The target is a 2'-5' RNA ligase from Pseudomonadota, or possibly one domain of it.

Target sequence: MASRPHRRRFAASQKDRIFFACLPDEATAERVHALAERLKRANGFDGTLVLPNHLHVTLYHLGDWPSLPAPIVSAALDAAAQVSIRAFDVTLTGSESFRGGIGPFPFVLTCEQDIAAWNALRRPLGVAMERVGLGGATRGRFTPHITLLRDEKRAAAAPIEPISWTVRELVLVHSLLGKTTHVHLGRWLLQEP

The site centered on a proline-rich stretch where a strand runs through a loop into a helix. A 63-residue minibinder with three helices lay against it.

Starting binder sequence: MSELSYKEYLKNLERNKKFFKIALKFAKKEGNKKFYDFTKKRQDEGKYNFLEVQKFYEKLEKQ

Modelled complex:
């Protein structure tokens, strides 16, 4: 969830965030959260930990809006319905602070060795999004990650004790920025491996 | 209008233009002529107001 200091009273609060993601299962989310608590202490971070049920790997952002945009949601639902790929395993193997932009900086767990598996889902979803008018090919690098917290302090990249799970579901998430609320607008089961 | 506010205005305008294109396609898909005509008229006038269009859609859904 992006939390930025330039949220504005005049811009009619863009509080409705829409994005596609994959979520770890409950047991994995608990393992990630426990690691996040240890890493927060070890690095002296002050940032608030992402709740276990909010942990996710973002595939595509669909924007921040002043209210839930029905045409965008409808297009996103249509795009996701076109995707048919197999469930796949991923492993979180590293931690680091992302350094782009102005703080606070995301402190994340990464799974860069699984990029091909992530792209096997992400690319067809992107094609489907283009078909429905949600297009925007990403030319930049896609780094699959789970954000644990945001902080002004940064930690260098480091290995972690691996945490694995099977990605079985694509989710369309509606997040109310500034609140602890994620609503799942749709879920699509991936095919059995 | 400050420079930061102007940058945010331009960012919102770009987002809203994309929204209008999708909204018109959505209106056609649903056969919602009233929503299409309202949205198209605003687009032709260069008035890319997201909340106005979204609220109009919501009003139609309540009828």
């Amino acid at each position: 969830m992006a939390s930025r200091p330039h949220r504005r009273r005049f811009a009619a609060s863009q509080k409705d965030r829409i994005f596609f993601a994959c979520l770890p299962d409950e047991a994995t989310a608990e393992r990630v959260h426990a690691l996040a608590e240890r890493l927060k202490r070890a690095n002296g971070f002050d940032g608030t930990l992402v709740l276990p049920n909010h942990l996710h790997v973002t595939l595509y952002h669909l924007g921040d809006w002043p209210s839930l945009p029905a045409p965008i949601v409808s297009a996103a639902l249509d795009a996701a319905a076109q995707v048919s790929i197999r469930a796949f395993d991923v492993t979180l193997t590293g931690s680091e602070s992302f350094r782009g932009g102005i703080g606070p900086f995301p402190f994340v767990l990464t799974c860069e060795q699984d990029i091909a598996a992530w792209n096997a889902l992400r690319r067809p979803l992107g094609v489907a999004m283009e078909r429905v008018g949600l297009g925007g090919a990403t030319r930049g690098r896609f780094t699959p990650h789970i954000t644990l917290l945001r902080d002004e302090k940064r930690a260098a990249a480091a290995p972690i004790e691996p945490i694995s799970w099977t990605v079985r579901e694509l989710v369309l998430v509606h997040s109310l920025l500034g609140k602890t609320t994620h609503v799942h607008l749709g879920r699509w089961l991936l095919q059995e491996p | 209008m400050s420079e930061l506010s102007y940058k945010e205005y331009l960012k919102n305008l770009e987002r809203n233009k994309k929204f209008f294109k999708i909204a018109l396609k959505f209106a056609k898909k649903e056969g919602n002529k009233k929503f299409y005509d309202f949205t198209k008229k605003r687009q032709d006038e260069g008035k890319y107001n997201f909340l106005e269009v979204q609220k109009f859609y919501e009003k139609l859904e309540k009828q």

On the target, W65, P66, P69, P71 and I72 offered a largely nonpolar surface, with Q14, D64 and D78 as polar partners around it. All structures and binding effects here are model predictions, so experiments might show something different.

## Mutant 1: L51Q

Binder L51, in helix 3, packed against target P66. Replacing it with glutamine made no appreciable predicted difference, and the starting sequence remained the working design. Q51 still touched P66, suggesting that this contact tolerates a polar side chain. Elsewhere, binder R15 lost its contacts, while F50 reached target I72 and Q54 gained hydrogen bonds to target S67.

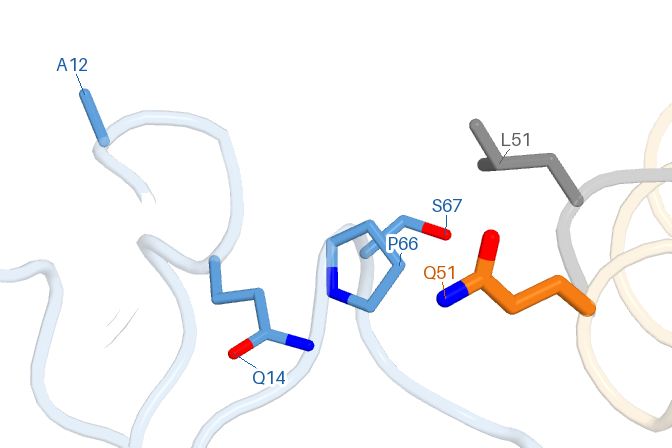
L51Q near target Q14, P66 and S67, with the old side chain in gray, the new one in orange and target residues in blue. These views use one predicted model apiece and draw its polar contacts as dashes; the text goes by what most predictions agree on, which may be fewer bonds.

## Mutant 2: E8K/R15D/F35L

In helix 1, binder E8 had no steady contact, while R15 hydrogen-bonded to target Q14 and the D64 backbone and packed on W65. F35, in helix 2, touched target P71. Expected affinity was about unchanged, and the mutations were left behind. The pose shifted, with D15 forming a salt bridge to target R139 and neither K8 nor L35 making steady contact. The new charge pair may have offset what was lost.

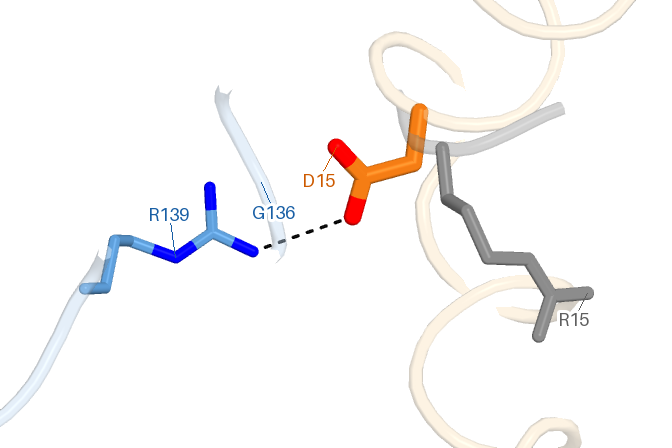
R15D with target G136 and R139, the old binder laid onto the new pose.

## Mutant 3: A23K/K29R/L51T

Binder A23 sat against target P71, K29 formed a salt bridge with target D78, and L51 touched P66. Changing all three brought a large predicted loss, with no reliable binding arrangement. A long, charged lysine may fit poorly where alanine met the proline ring, but its effect could not be separated from the other two.

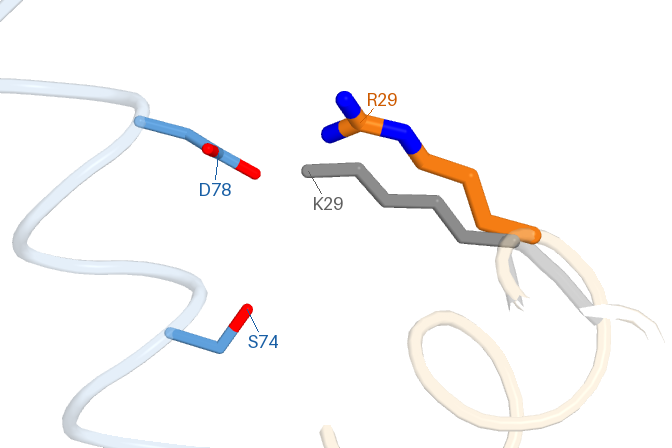
K29R with target S74 and D78, the mutant laid onto the earlier pose.

## Mutant 4: F19W/I22L/Y57H

Binder F19 lay among target W65, P69, P71 and I72, and I22 touched P71, I72, G133 and L134. Y57, in helix 3, rested on target A70. This mutant was expected to be a much weaker binder, and it could not be placed with confidence. A larger ring and a differently branched neighbor may have spoiled the central packing, though losing Y57 could also have mattered.

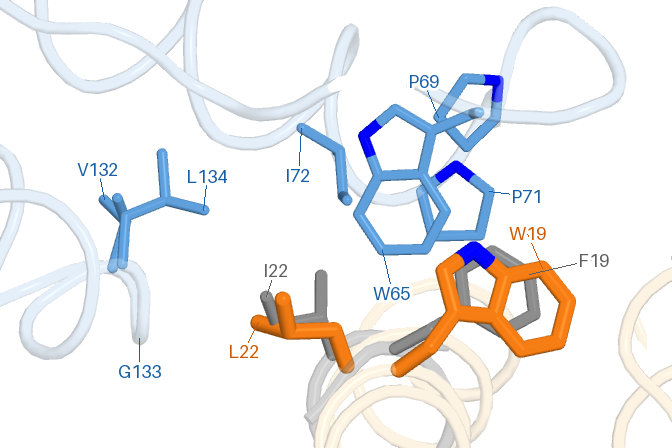
F19W and I22L among target W65, P69, P71, I72 and V132 to L134.

## Mutant 5: Y57M

Here binder Y57, whose only target partner was A70, changed alone. The predicted effect was strongly negative, leaving no dependable pose. One small contact hardly explains so much. The rigid ring may have covered the start of the target helix, or braced the binder, in a way that flexible methionine could not.

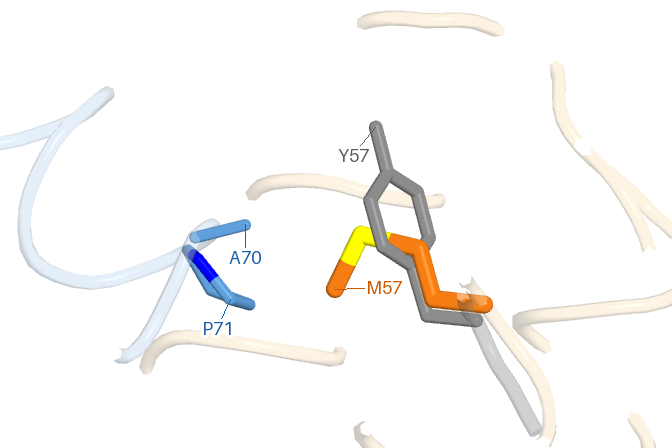
Y57M with target A70 and P71, the mutant laid onto the earlier pose.

## Mutant 6: K29E

This mutation reversed the charge of binder K29, the salt-bridge partner of target D78. It was expected to reduce affinity sharply, and no convincing complex emerged. Glutamate would put two negative charges together, probably turning an attraction into a repulsion.

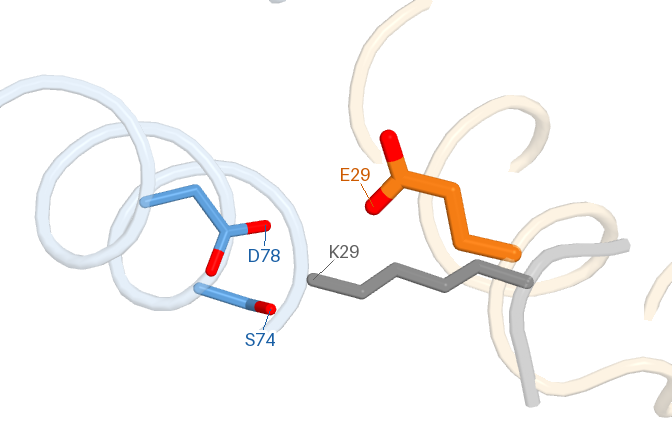
K29E with target S74 and D78, the mutant laid onto the earlier pose.

## Mutant 7: R15F/F19Y/F26W

Three positions along binder helix 1 changed. R15 had contacted target Q14, D64 and W65, F19 the central nonpolar patch, and F26 both P71 and S74. The result was a large predicted loss, and the binder's placement became uncertain. Lost hydrogen bonds, a hydroxyl in greasy surroundings and extra bulk were all plausible causes.

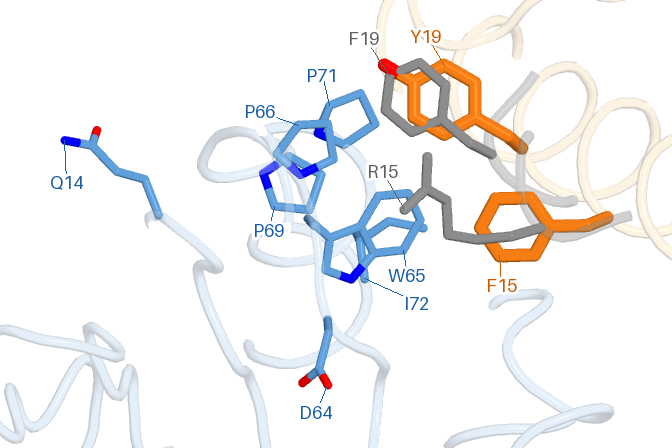
F19Y and R15F with target Q14, D64, W65, P69, P71 and I72.

## Mutant 8: Q54N

Binder Q54, in helix 3, hydrogen-bonded to the backbone of target L68 and A70 and packed on P69. Shortening it by one carbon gave a predicted gain, and Q54N entered the working design. N54 kept the L68 bond and added one to target S67, giving up A70 and P69. The shorter amide may have matched this loop with less flexibility to lose on binding.

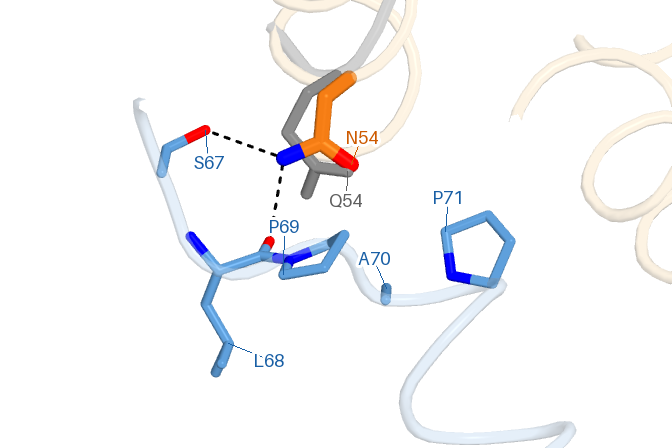
Q54N beside target S67 to P71.

## Mutant 9: F50L

Binder F50 spread across target W65, P66, S67 and P69. With leucine there, the mutant was expected to be a far weaker binder. L50 reached only W65, binder N54 lost its bond to target L68, and I22 lost target L134. A broad, flat ring seemed necessary to span this loop, probably helped by stacking against the prolines.

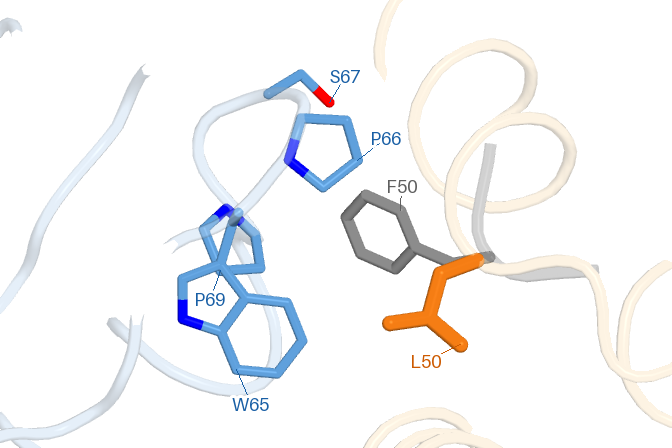
F50L with target W65, P66, S67 and P69.

## Mutant 10: L4I/R15K/K25R

Binder L4, in the N-terminal tail, and K25, in helix 1, had no steady target partners, while R15 engaged Q14, D64 and W65. The predicted effect was roughly neutral, so the working design stayed as it was. K15 reproduced the arginine's contacts, and I4 still made none. R25 bonded to the backbone of target R131 and V132 and packed on V132, but binder F19 lost P69 and I22 lost L134, perhaps canceling any benefit.

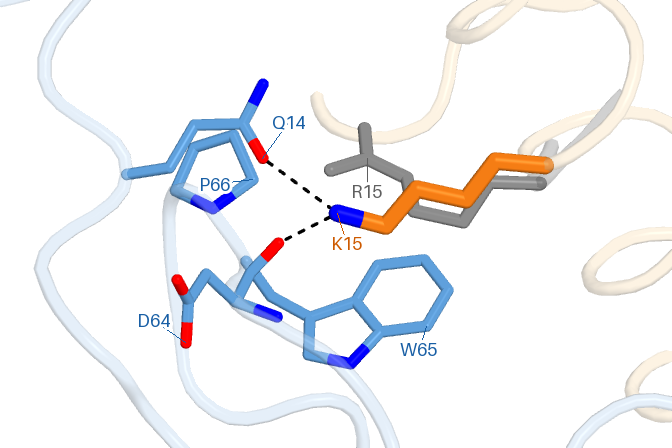
R15K with target Q14, D64, W65 and P66.

## Mutant 11: S5P/L51Y/N54S

Binder S5, just before helix 1, made no steady contact. L51 touched target P66, and N54 bonded to S67 and L68. Together the mutations were expected to reduce affinity greatly, and they left the pose unresolved. Serine may have been too short, tyrosine too bulky or proline too restrictive, but none was tested alone.

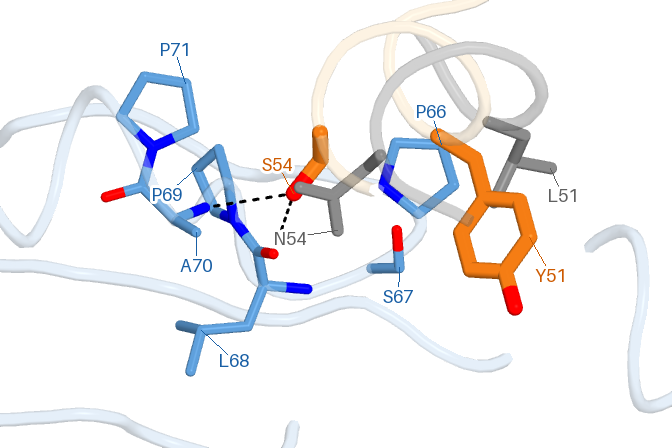
N54S and L51Y beside target P66 to P71.

## Mutant 12: E8Q/R15F/F50M

Binder E8 had no steady partner, R15 supplied hydrogen bonds to target Q14 and D64, and F50 covered the loop beyond W65. A large predicted loss followed. The pose shifted, F15 and M50 each touched only target W65, and Q8 made no steady contact. New contacts from binder F26 to target A70 and E58 to S67 did not compensate. The echo of F50L suggested that losing that ring contributed.

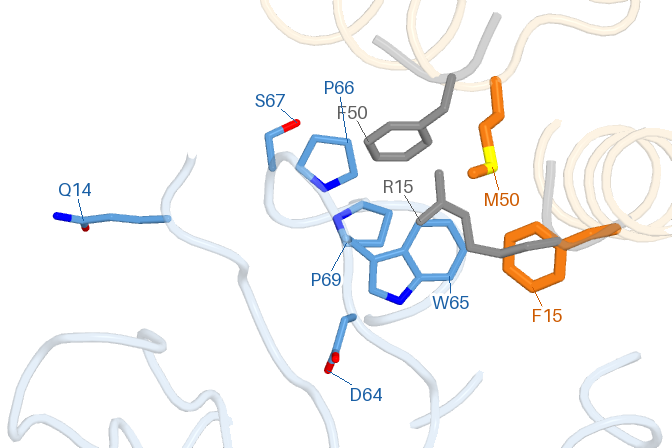
F50M and R15F with target Q14, D64 to S67 and P69.

## Mutant 13: S2E/L4I/N54M

Tail residues S2 and L4 of the binder had no steady contacts, while N54 bonded to target S67 and L68. This combination was expected to enhance affinity, and all three mutations joined the working design.

The tail now lay along the target's N-terminal loop. Binder E2 and I4 made backbone-to-backbone hydrogen bonds with target A11 and R9, respectively. E2 also bonded to S13, I4 packed on R9, F10 and A11, and binder M1 touched F10 to A12. M54 traded hydrogen bonds for packing on target P71, while binder F19, I22 and F35 each lost a contact.

The strand-like pairing plausibly helped by enlarging the interface. No single mutation could take the credit, and L4I had not produced this pairing in mutant 10.

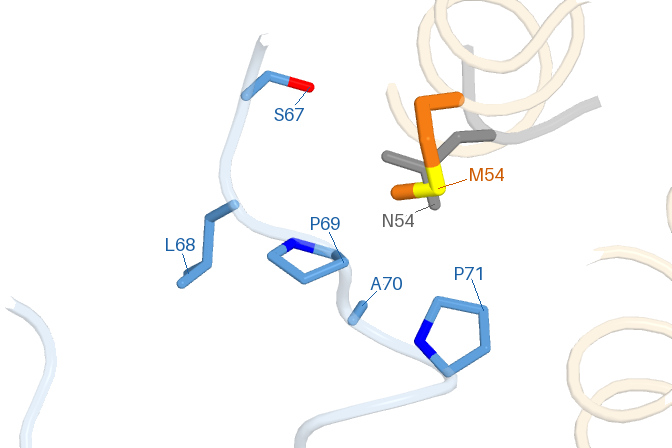
N54M beside target S67 to P71.

## Mutant 14: F35I

By now binder F35 only grazed target P71. With isoleucine in its place, the predicted effect was strongly negative. I35 made no steady contact, the pose shifted, and binder M1 lost target F10 to A12, although F26, F50 and M54 found additional partners. The loss of so slight a contact explains little. Leucine had been tolerated here in mutant 2, on a different background, so isoleucine's branching near the backbone may have disturbed helix 2.

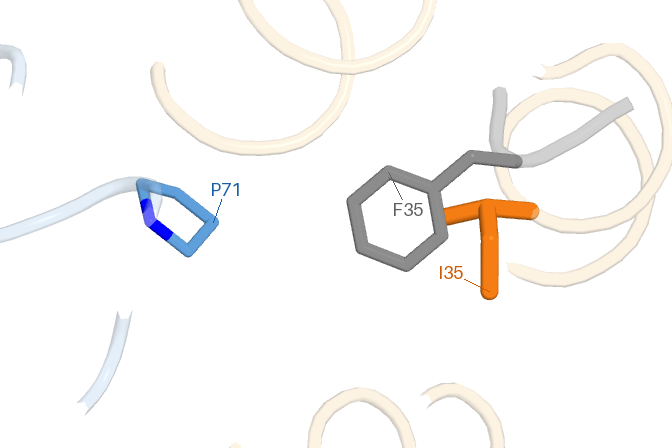
F35I near target P71.

## Mutant 15: F26L

Binder F26 packed against target P71 and S74. The leucine version was expected to be a much weaker binder, and no trustworthy pose was found. Hydrophobicity alone was apparently insufficient, with the phenyl ring probably fitting the target helix better.

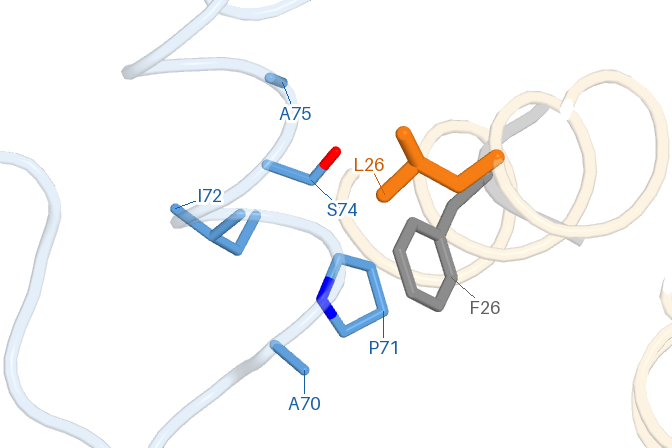
F26L with target A70, P71, I72, S74 and A75, the mutant laid onto the earlier pose.

## Mutant 16: R15P/F35V/E58I

Binder R15 still engaged target Q14, D64 and W65, whereas F35 and helix 3's E58 just brushed P71 and S67, respectively. The predicted loss was large, with no well-defined complex. Proline could have broken helix 1, and valine shares isoleucine's branching, but the individual effects remained unknown.

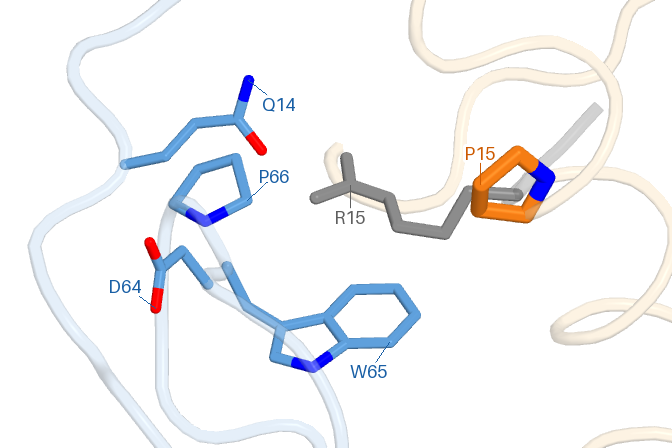
R15P with target Q14, D64, W65 and P66, the mutant laid onto the earlier pose.

## What the predictions favor

The best design was mutant 13, which differed from the start by S2E/L4I/Q54M. It was expected to be a stronger binder than the starting design, and its modelled interface was confident.

Final binder sequence: MEEISYKEYLKNLERNKKFFKIALKFAKKEGNKKFYDFTKKRQDEGKYNFLEVMKFYEKLEKQ

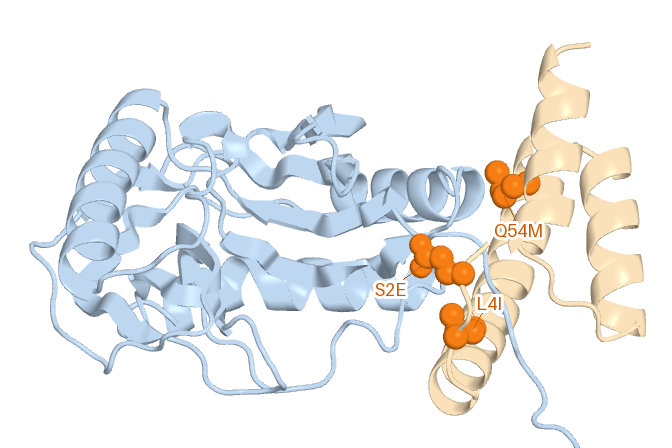
The final complex, with the target in pale blue, the binder in pale orange and side chains that differ from the start as orange spheres.

The predictions favor a nonpolar center, with binder F19, I22, A23 and F26 gathered around target P71 and I72, and F50 spanning W65 to P69. Single mutations support keeping aromatic rings at binder positions 26, 50 and 57. The case for F19, I22 and A23 rests on their contacts and on combined mutations.

At the edges, the predictions favor a positive charge at binder position 29 facing target D78, and a tail that pairs with the target's N-terminal loop. In the final model, binder E3 also formed a salt bridge with target R8, and Y6 and Y9 packed on target R9. Position 54 accepted either a short amide or, alongside the tail mutations, methionine. Position 15 tolerated lysine, or aspartate in a shifted pose, and position 51 tolerated glutamine.

The changes to avoid are a negative charge opposite target D78, aliphatic replacements for those aromatic rings, and isoleucine at binder position 35, where even a residue that hardly met the target mattered to predicted binding.